# Reading a nanobody interface, swap by swap

The surface covered by this nanobody combines a helical stretch with neighbouring loops on a thioesterase domain-containing protein from Aquisalinus. All structures and binding outcomes here are computed, and none is measured.

Target sequence: MSDTPAQPDDQKLEIGDDLPDFILPMMEASRQFIQNEHNLFARLKTFRPTRIMRGQADFSITVPADFSAAPADSGGQVIHGGIFTILLDTILAYTVWTRLDRFMPIATINLKTDYLGHAEPEQAIKVMAQCEGIADDVAFCSGKAVCAGTGDVIALAEGTFMVGTKGRSSASRL

Starting nanobody: EVQLVESGGGVVQPGGSLRLSCVASRITSPIFFFAWYRQTPGNQRDWLATILGGIFISYADSVKGRFTVSRDNAKNTVYLQMNSLRPEDTALYYCRDYNTGYWGQGTLVTVSS

Numbering runs sequentially along each chain, without an antibody numbering scheme. Residues belong to the binder unless assigned to the target. Each mutant is compared with the parent sequence, the best design up to that point.

## Mutant 1

Suppose CDR2 has glycine in place of Ile55 and lysine in place of Ile57. What happens to binding?

Result: It probably weakens sharply. Ile55 grazes target Phe33 in the parent sequence, and Ile57 grazes target Ala29 and Gln32. The mutant has no reliable pose. Glycine may loosen the loop, but its effect is not isolated.

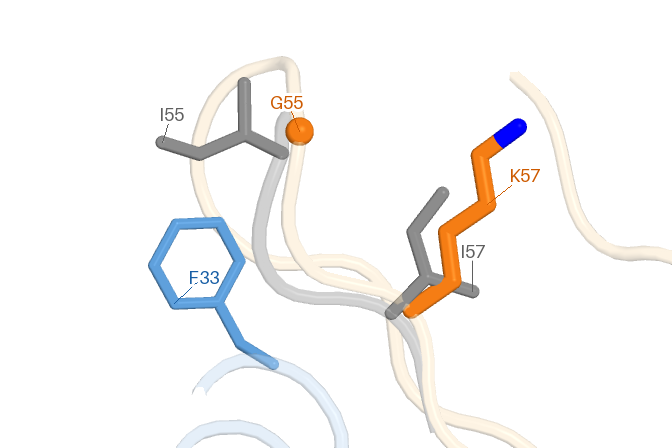
Glycine 55 and lysine 57 are overlaid on the parent pose near target Phe33, with old side chains gray, new ones orange and the target blue. Only one of the repeated predictions is pictured each time, with dashes for its possible hydrogen bonds; the text counts only contacts that most of the models share.

## Mutant 2

Does CDR3 bind better or worse with tyrosine in place of both Arg96 and Asn99, and glutamate in place of Thr100?

Result: Worse, by prediction. Arg96 normally forms a salt bridge with target Asp21, while Asn99 makes a backbone hydrogen bond to target Arg102, which Thr100 brushes. Tyrosine cannot supply the bridge's charge, though with no dependable pose the cause stays open.

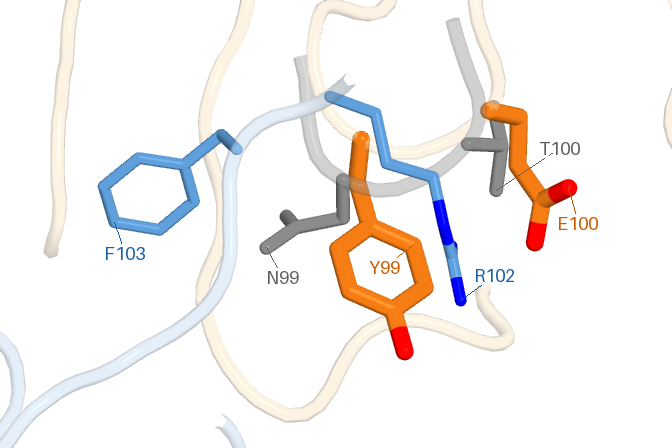
Tyrosine 99 and glutamate 100 are shown with target Arg102 and Phe103.

## Mutant 3

In the model, do tryptophan in place of Ser29 and leucine in place of Ile31 tighten or loosen the complex?

Result: Neither; it is about unchanged. Position 29 of CDR1 makes no lasting contact either way. Leucine trades Ile31's packing against target Phe103 and Pro105 for target Ala171, perhaps one nonpolar contact compensating for another. The parent sequence stays.

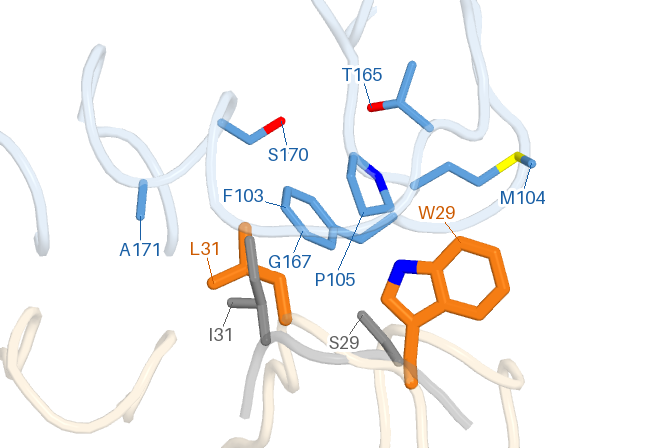
Leucine 31 and tryptophan 29 are shown with target residues including Phe103, Pro105 and Ala171.

## Mutant 4

Do threonine in place of Ile55, tyrosine in place of Arg96 and valine in place of Thr100 compromise recognition?

Result: No, predicted recognition is essentially unaffected. Threonine packs against target Phe33, and valine still only brushes target Arg102. Tyrosine replaces the salt bridge with a hydrogen bond and packing against target Asp21, so a positive charge seems dispensable here. The swaps are not kept.

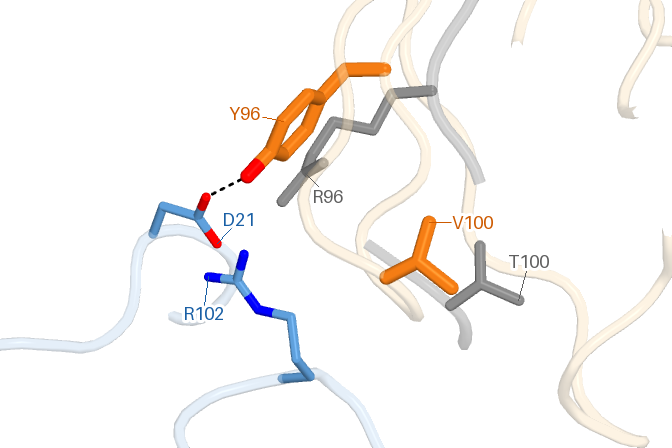
Tyrosine 96 and valine 100 are shown with target Asp21 and Arg102.

## Mutant 5

Do glutamate in place of Gly54, lysine in place of Ile57 and glycine in place of Ser58 hurt or help?

Result: They help predicted binding, and all three enter the parent sequence. Position 54 stays off the target, and lysine grazes target Ala29 and Gln32 as isoleucine did. Glycine gives up Ser58's packing on that helix and its hydrogen bond to target Ala29. Thr50 now meets that alanine, but two CDR3 backbone hydrogen bonds disappear, so contacts hardly explain the gain. Lysine's presence here casts suspicion on glycine 55 in mutant 1.

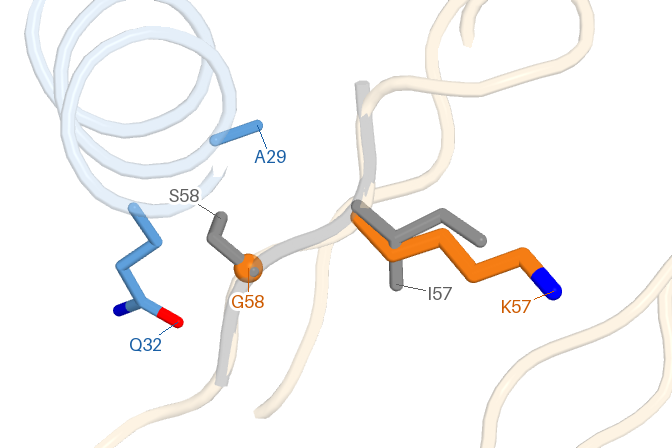
Glycine 58 and lysine 57 are shown with target Ala29 and Gln32, with the old binder overlaid on the new pose.

## Mutant 6

With methionine in place of Tyr59 and proline in place of Tyr98, does the mutant retain, exceed or fall short of the parent sequence's binding?

Result: It is predicted to fall far short. Tyr59's backbone bonds to target Gln32, and Tyr98 lies against target Asp21, Phe22 and Pro25. No convincing pose remains. Proline lacks both the broad ring and a backbone NH, either of which could matter.

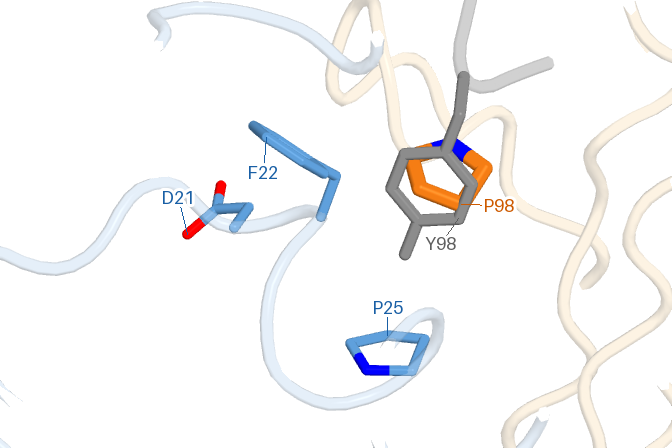
Proline 98 is shown with target Asp21, Phe22 and Pro25.

## Mutant 7

Suppose CDR1 receives aspartate in place of Thr28 and phenylalanine in place of Ser29. How does binding respond?

Result: It likely improves, and both swaps are carried forward. Neither position holds a steady target contact before or after. Leu52 gains packing on target Phe103, while Thr50 and Phe56 leave target Ala29. The benefit may be indirect, through loop shape.

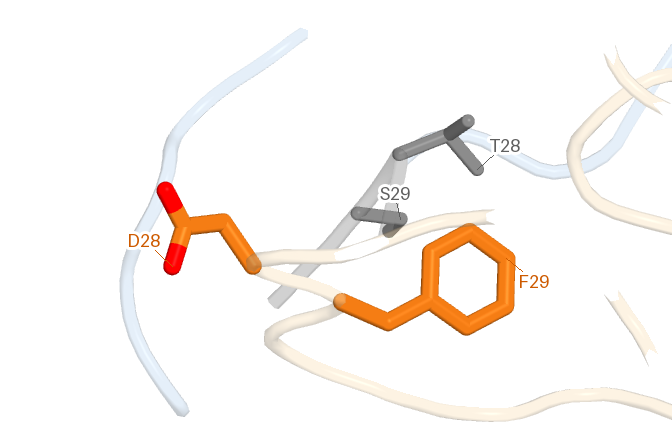
Aspartate 28 and phenylalanine 29 are shown with the old binder overlaid on the new pose and no target residue close enough to draw.

## Mutant 8

Do tyrosine in place of Ile31, serine in place of Lys57 and aspartate in place of Tyr98 improve or worsen binding?

Result: They greatly worsen predicted binding, leaving no trustworthy pose. Ile31 and Lys57 touch the target only lightly in the parent sequence. Tyr98 has more to lose: its packing and a backbone hydrogen bond to target Phe103, present again in this parent. Aspartate could also repel target Asp21.

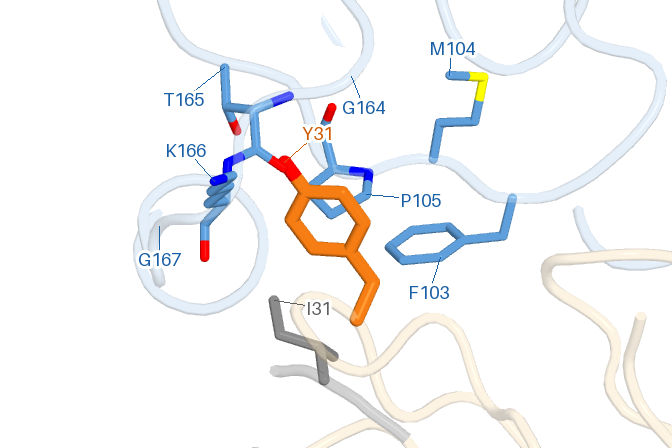
Tyrosine 31 is overlaid on the parent pose near target Phe103, Pro105 and Thr165.

## Mutant 9

Do methionine in place of Phe33 and arginine in place of Gly58 tighten or loosen the modelled complex?

Result: They loosen it greatly, and its pose becomes uncertain. The binder's Phe33 normally nestles against target Phe22, Met26 and Phe103, a nonpolar cluster that flexible methionine may fill less well. Arginine might also crowd target Ala29 and Gln32, which glycine just skims.

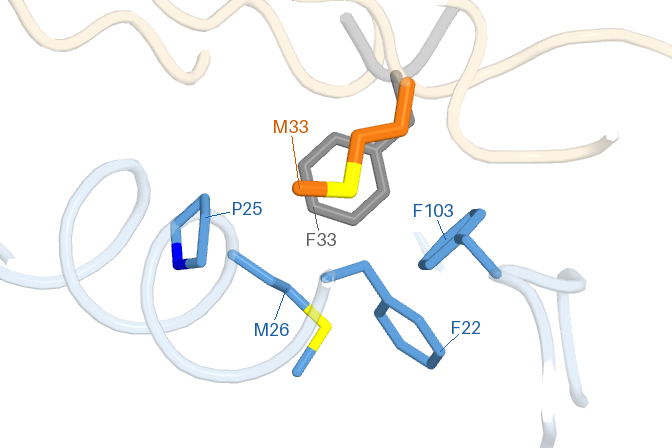
Methionine 33 is shown with target Phe22, Pro25, Met26 and Phe103.

## Mutant 10

Is recognition compromised by isoleucine in place of Leu52 and aspartate in place of Tyr98?

Result: Yes, severely, in the prediction. The binder shifts, and position 52 moves from target Phe103 and Leu174 to target Met26 and Ala29. Aspartate keeps none of Tyr98's contacts. Replacing a ring with a short acid beside target Asp21 is the likelier culprit, though isoleucine may contribute.

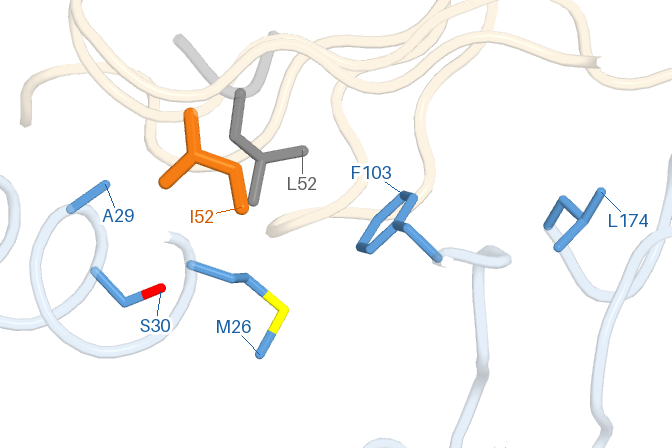
Isoleucine 52 is shown with target residues including Met26, Ala29, Phe103 and Leu174.

## Mutant 11

Do tyrosine in place of Phe56 and valine in place of Thr100 hurt or help?

Result: Neither; predicted binding is similar, and the parent sequence stands. Tyrosine keeps the contact with target Phe33 and exchanges target Ala171 and Leu174 for target Ser30. Valine remains marginal beside target Arg102. The added hydroxyl at 56 appears tolerable.

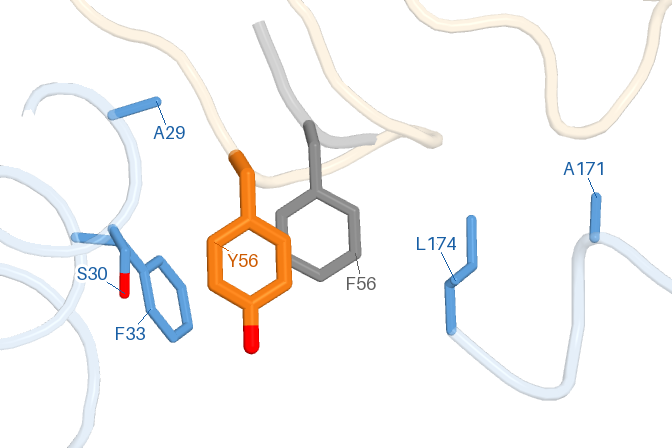
Tyrosine 56 is shown with target residues including Ser30, Phe33, Ala171 and Leu174.

## Mutant 12

With leucine in place of Ile55, alanine in place of Tyr59 and phenylalanine in place of Arg96, is binding retained, exceeded or reduced?

Result: It is much reduced in the model, with no credible pose. The original residues engage target Phe33, Gln32 and Asp21, respectively. Unlike the tyrosine of mutant 4, phenylalanine has no hydroxyl to offer the aspartate, which may account for part of the loss.

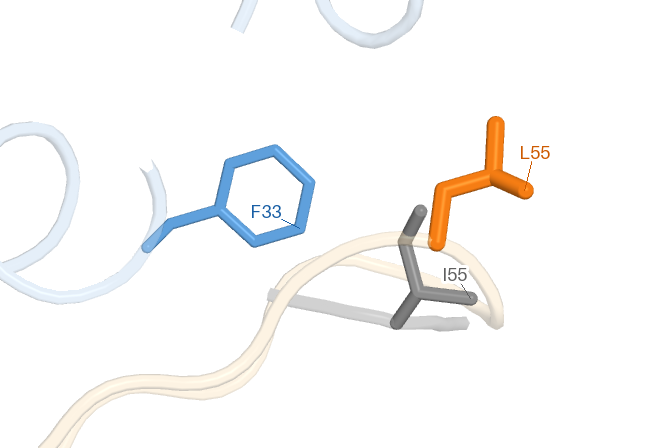
Leucine 55 is shown with target Phe33.

## Mutant 13

Suppose CDR2 has methionine in place of Leu52, leucine in place of Gly58 and threonine in place of Tyr59. What follows for binding?

Result: It probably weakens. Methionine keeps target Leu174 but loses target Phe103, and threonine drops the backbone bond to target Gln32. Leucine reaches target Pro25 and Glu28, while framework Trp47 loses that glutamate and Ile55 leaves target Phe33. Added bulk at 58 may disturb its neighbours.

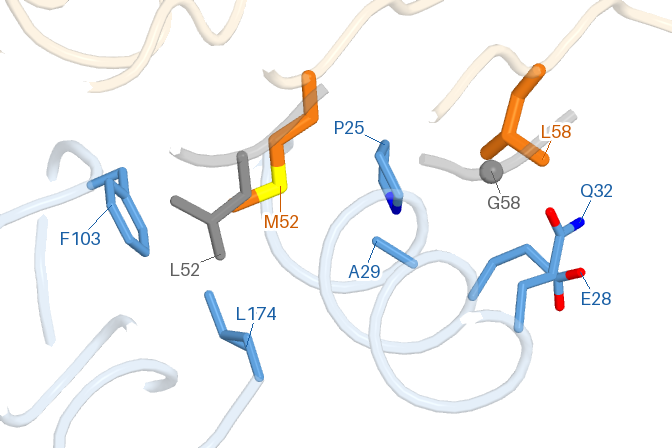
Methionine 52 and leucine 58 are shown with target residues including Pro25, Glu28, Phe103 and Leu174.

## Mutant 14

Do serine in place of Phe32 and isoleucine in place of Phe56 improve or worsen binding?

Result: They improve predicted binding greatly, and both join the parent sequence. Position 32 has no stable target contact in either form. Isoleucine keeps target Phe33 and trades target Ala171 and Leu174 for target Ala29. A compact, branched side chain may fit the helix better, but serine could also help indirectly.

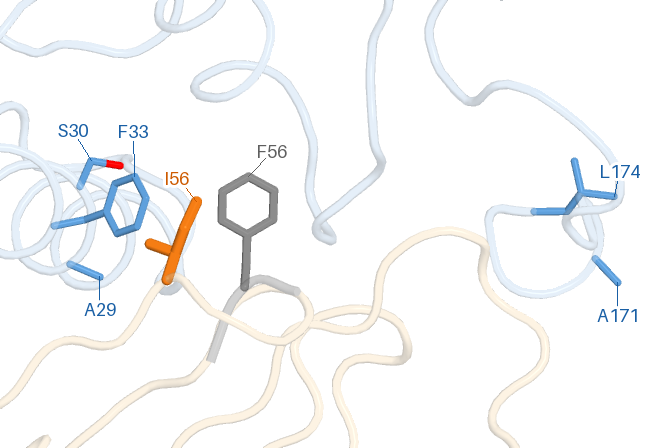
Isoleucine 56 is shown with target residues including Ala29, Phe33, Ala171 and Leu174.

## Mutant 15

In the model, do aspartate in place of Pro30 and serine in place of Asn99 tighten or loosen the complex?

Result: They loosen it. Pro30's packing against target Pro105 is lost, while serine skims target Arg102 and Phe103 just as asparagine did. New CDR2 contacts with target Ala29 and Ala171 do not compensate. Proline's nonpolar ring or its rigidity may be useful in CDR1.

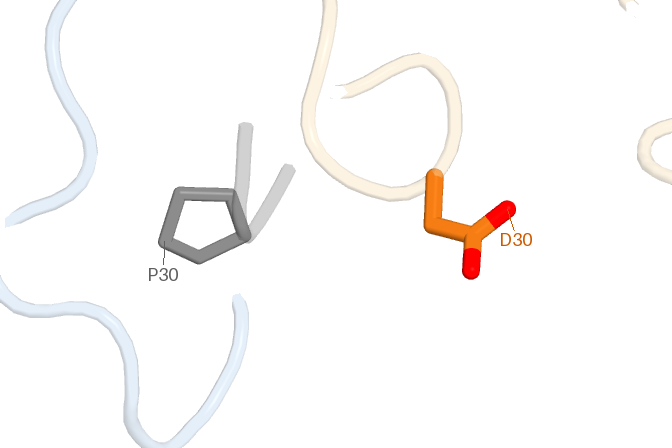
Aspartate 30 is shown with the old binder overlaid on the new pose and no target residue close enough to draw.

## Mutant 16

Do isoleucine in place of Lys57 and arginine in place of Tyr98 compromise recognition?

Result: Yes, predicted recognition suffers heavily, and no reliable pose emerges. Lys57 has only glancing contacts to lose. Arginine could in principle pair with target Asp21, but it seems a poor substitute for an aromatic ring against target Phe22 and Pro25.

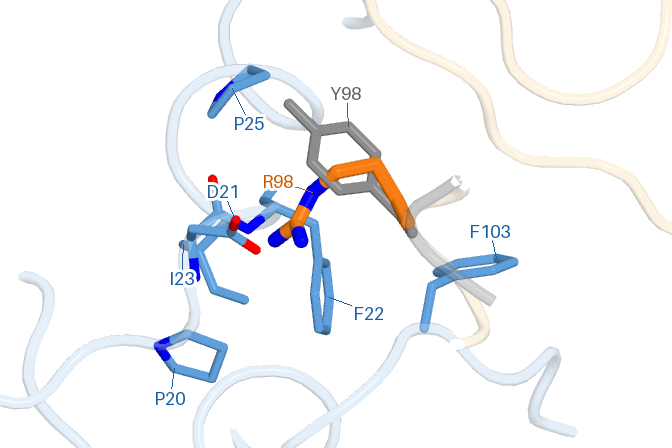
Arginine 98 is overlaid on the parent pose near target Asp21, Phe22, Pro25 and Phe103.

## Mutant 17

Do threonine in place of Tyr59 and aspartate in place of Gly101 hurt or help?

Result: They hurt predicted binding. Threonine preserves the backbone bond to target Gln32, while aspartate loses glycine's light touch on target Arg102. Arg96 gains packing on target Asp21 as Tyr98 loses it. These small changes leave the decline largely unexplained.

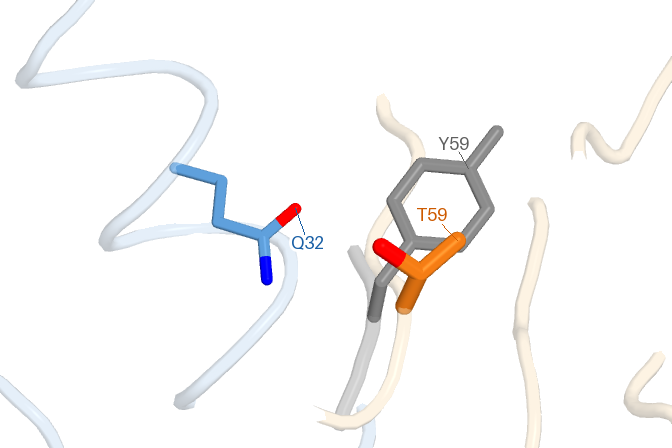
Threonine 59 is shown with target Gln32.

## Mutant 18

With methionine in place of Leu52, isoleucine in place of Tyr59 and lysine in place of Tyr98, does the mutant match, exceed or fall short of the parent sequence?

Result: Its predicted binding falls far short, without a dependable pose. The swaps affect Leu52's packing on target Phe103, Tyr59's backbone bond to target Gln32 and Tyr98's broad contact. Lysine, like arginine, probably cannot replace the ring.

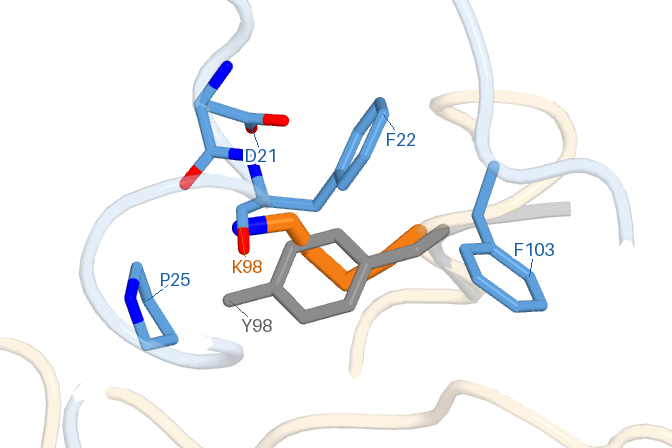
Lysine 98 is overlaid on the parent pose near target Asp21, Phe22, Pro25 and Phe103.

## What the target wants

The best design is mutant 14, which carries the swaps of mutants 5 and 7 along with its own. It has a confidently modelled interface and is predicted to bind far better than the starting nanobody.

Final sequence: EVQLVESGGGVVQPGGSLRLSCVASRIDFPISFFAWYRQTPGNQRDWLATILGEIIKGYADSVKGRFTVSRDNAKNTVYLQMNSLRPEDTALYYCRDYNTGYWGQGTLVTVSS

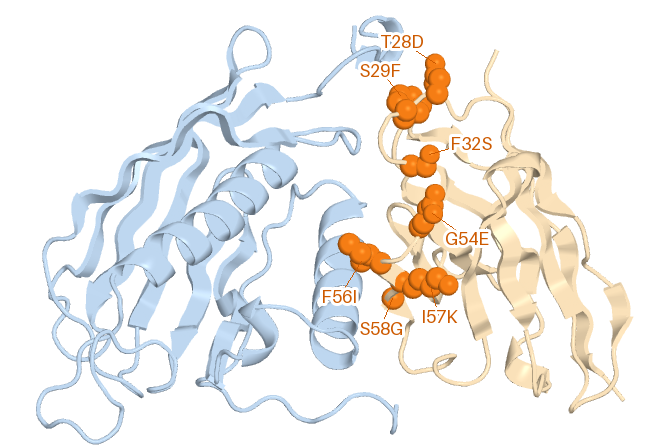
The final complex is shown with the target pale blue, the binder pale orange and side chains that differ from the start as orange spheres.

The predictions favor a largely nonpolar interface. The binder's Phe33 supplies an aromatic ring against target Phe22, Met26 and Phe103. Tyr98 covers target Asp21, Phe22 and Pro25, and bonds through its backbone to target Phe103. Pro30, Ile31 and Leu52 provide nonpolar cover for the target's Phe103–Pro105 loop, while Trp47, Thr50, Ile55 and Ile56 lie along the helical surface from target Pro25 to Phe33. Position 96 appears to need a polar partner for target Asp21, either arginine or tyrosine.

The predictions also favor keeping Tyr59 and leaving position 58 small. Every mutant that replaces Tyr59 or enlarges Gly58 fares worse, and every one with proline or a charged residue at 98 fares far worse. Because the swaps always come in groups, these patterns are inferences, but they mark the changes most worth avoiding.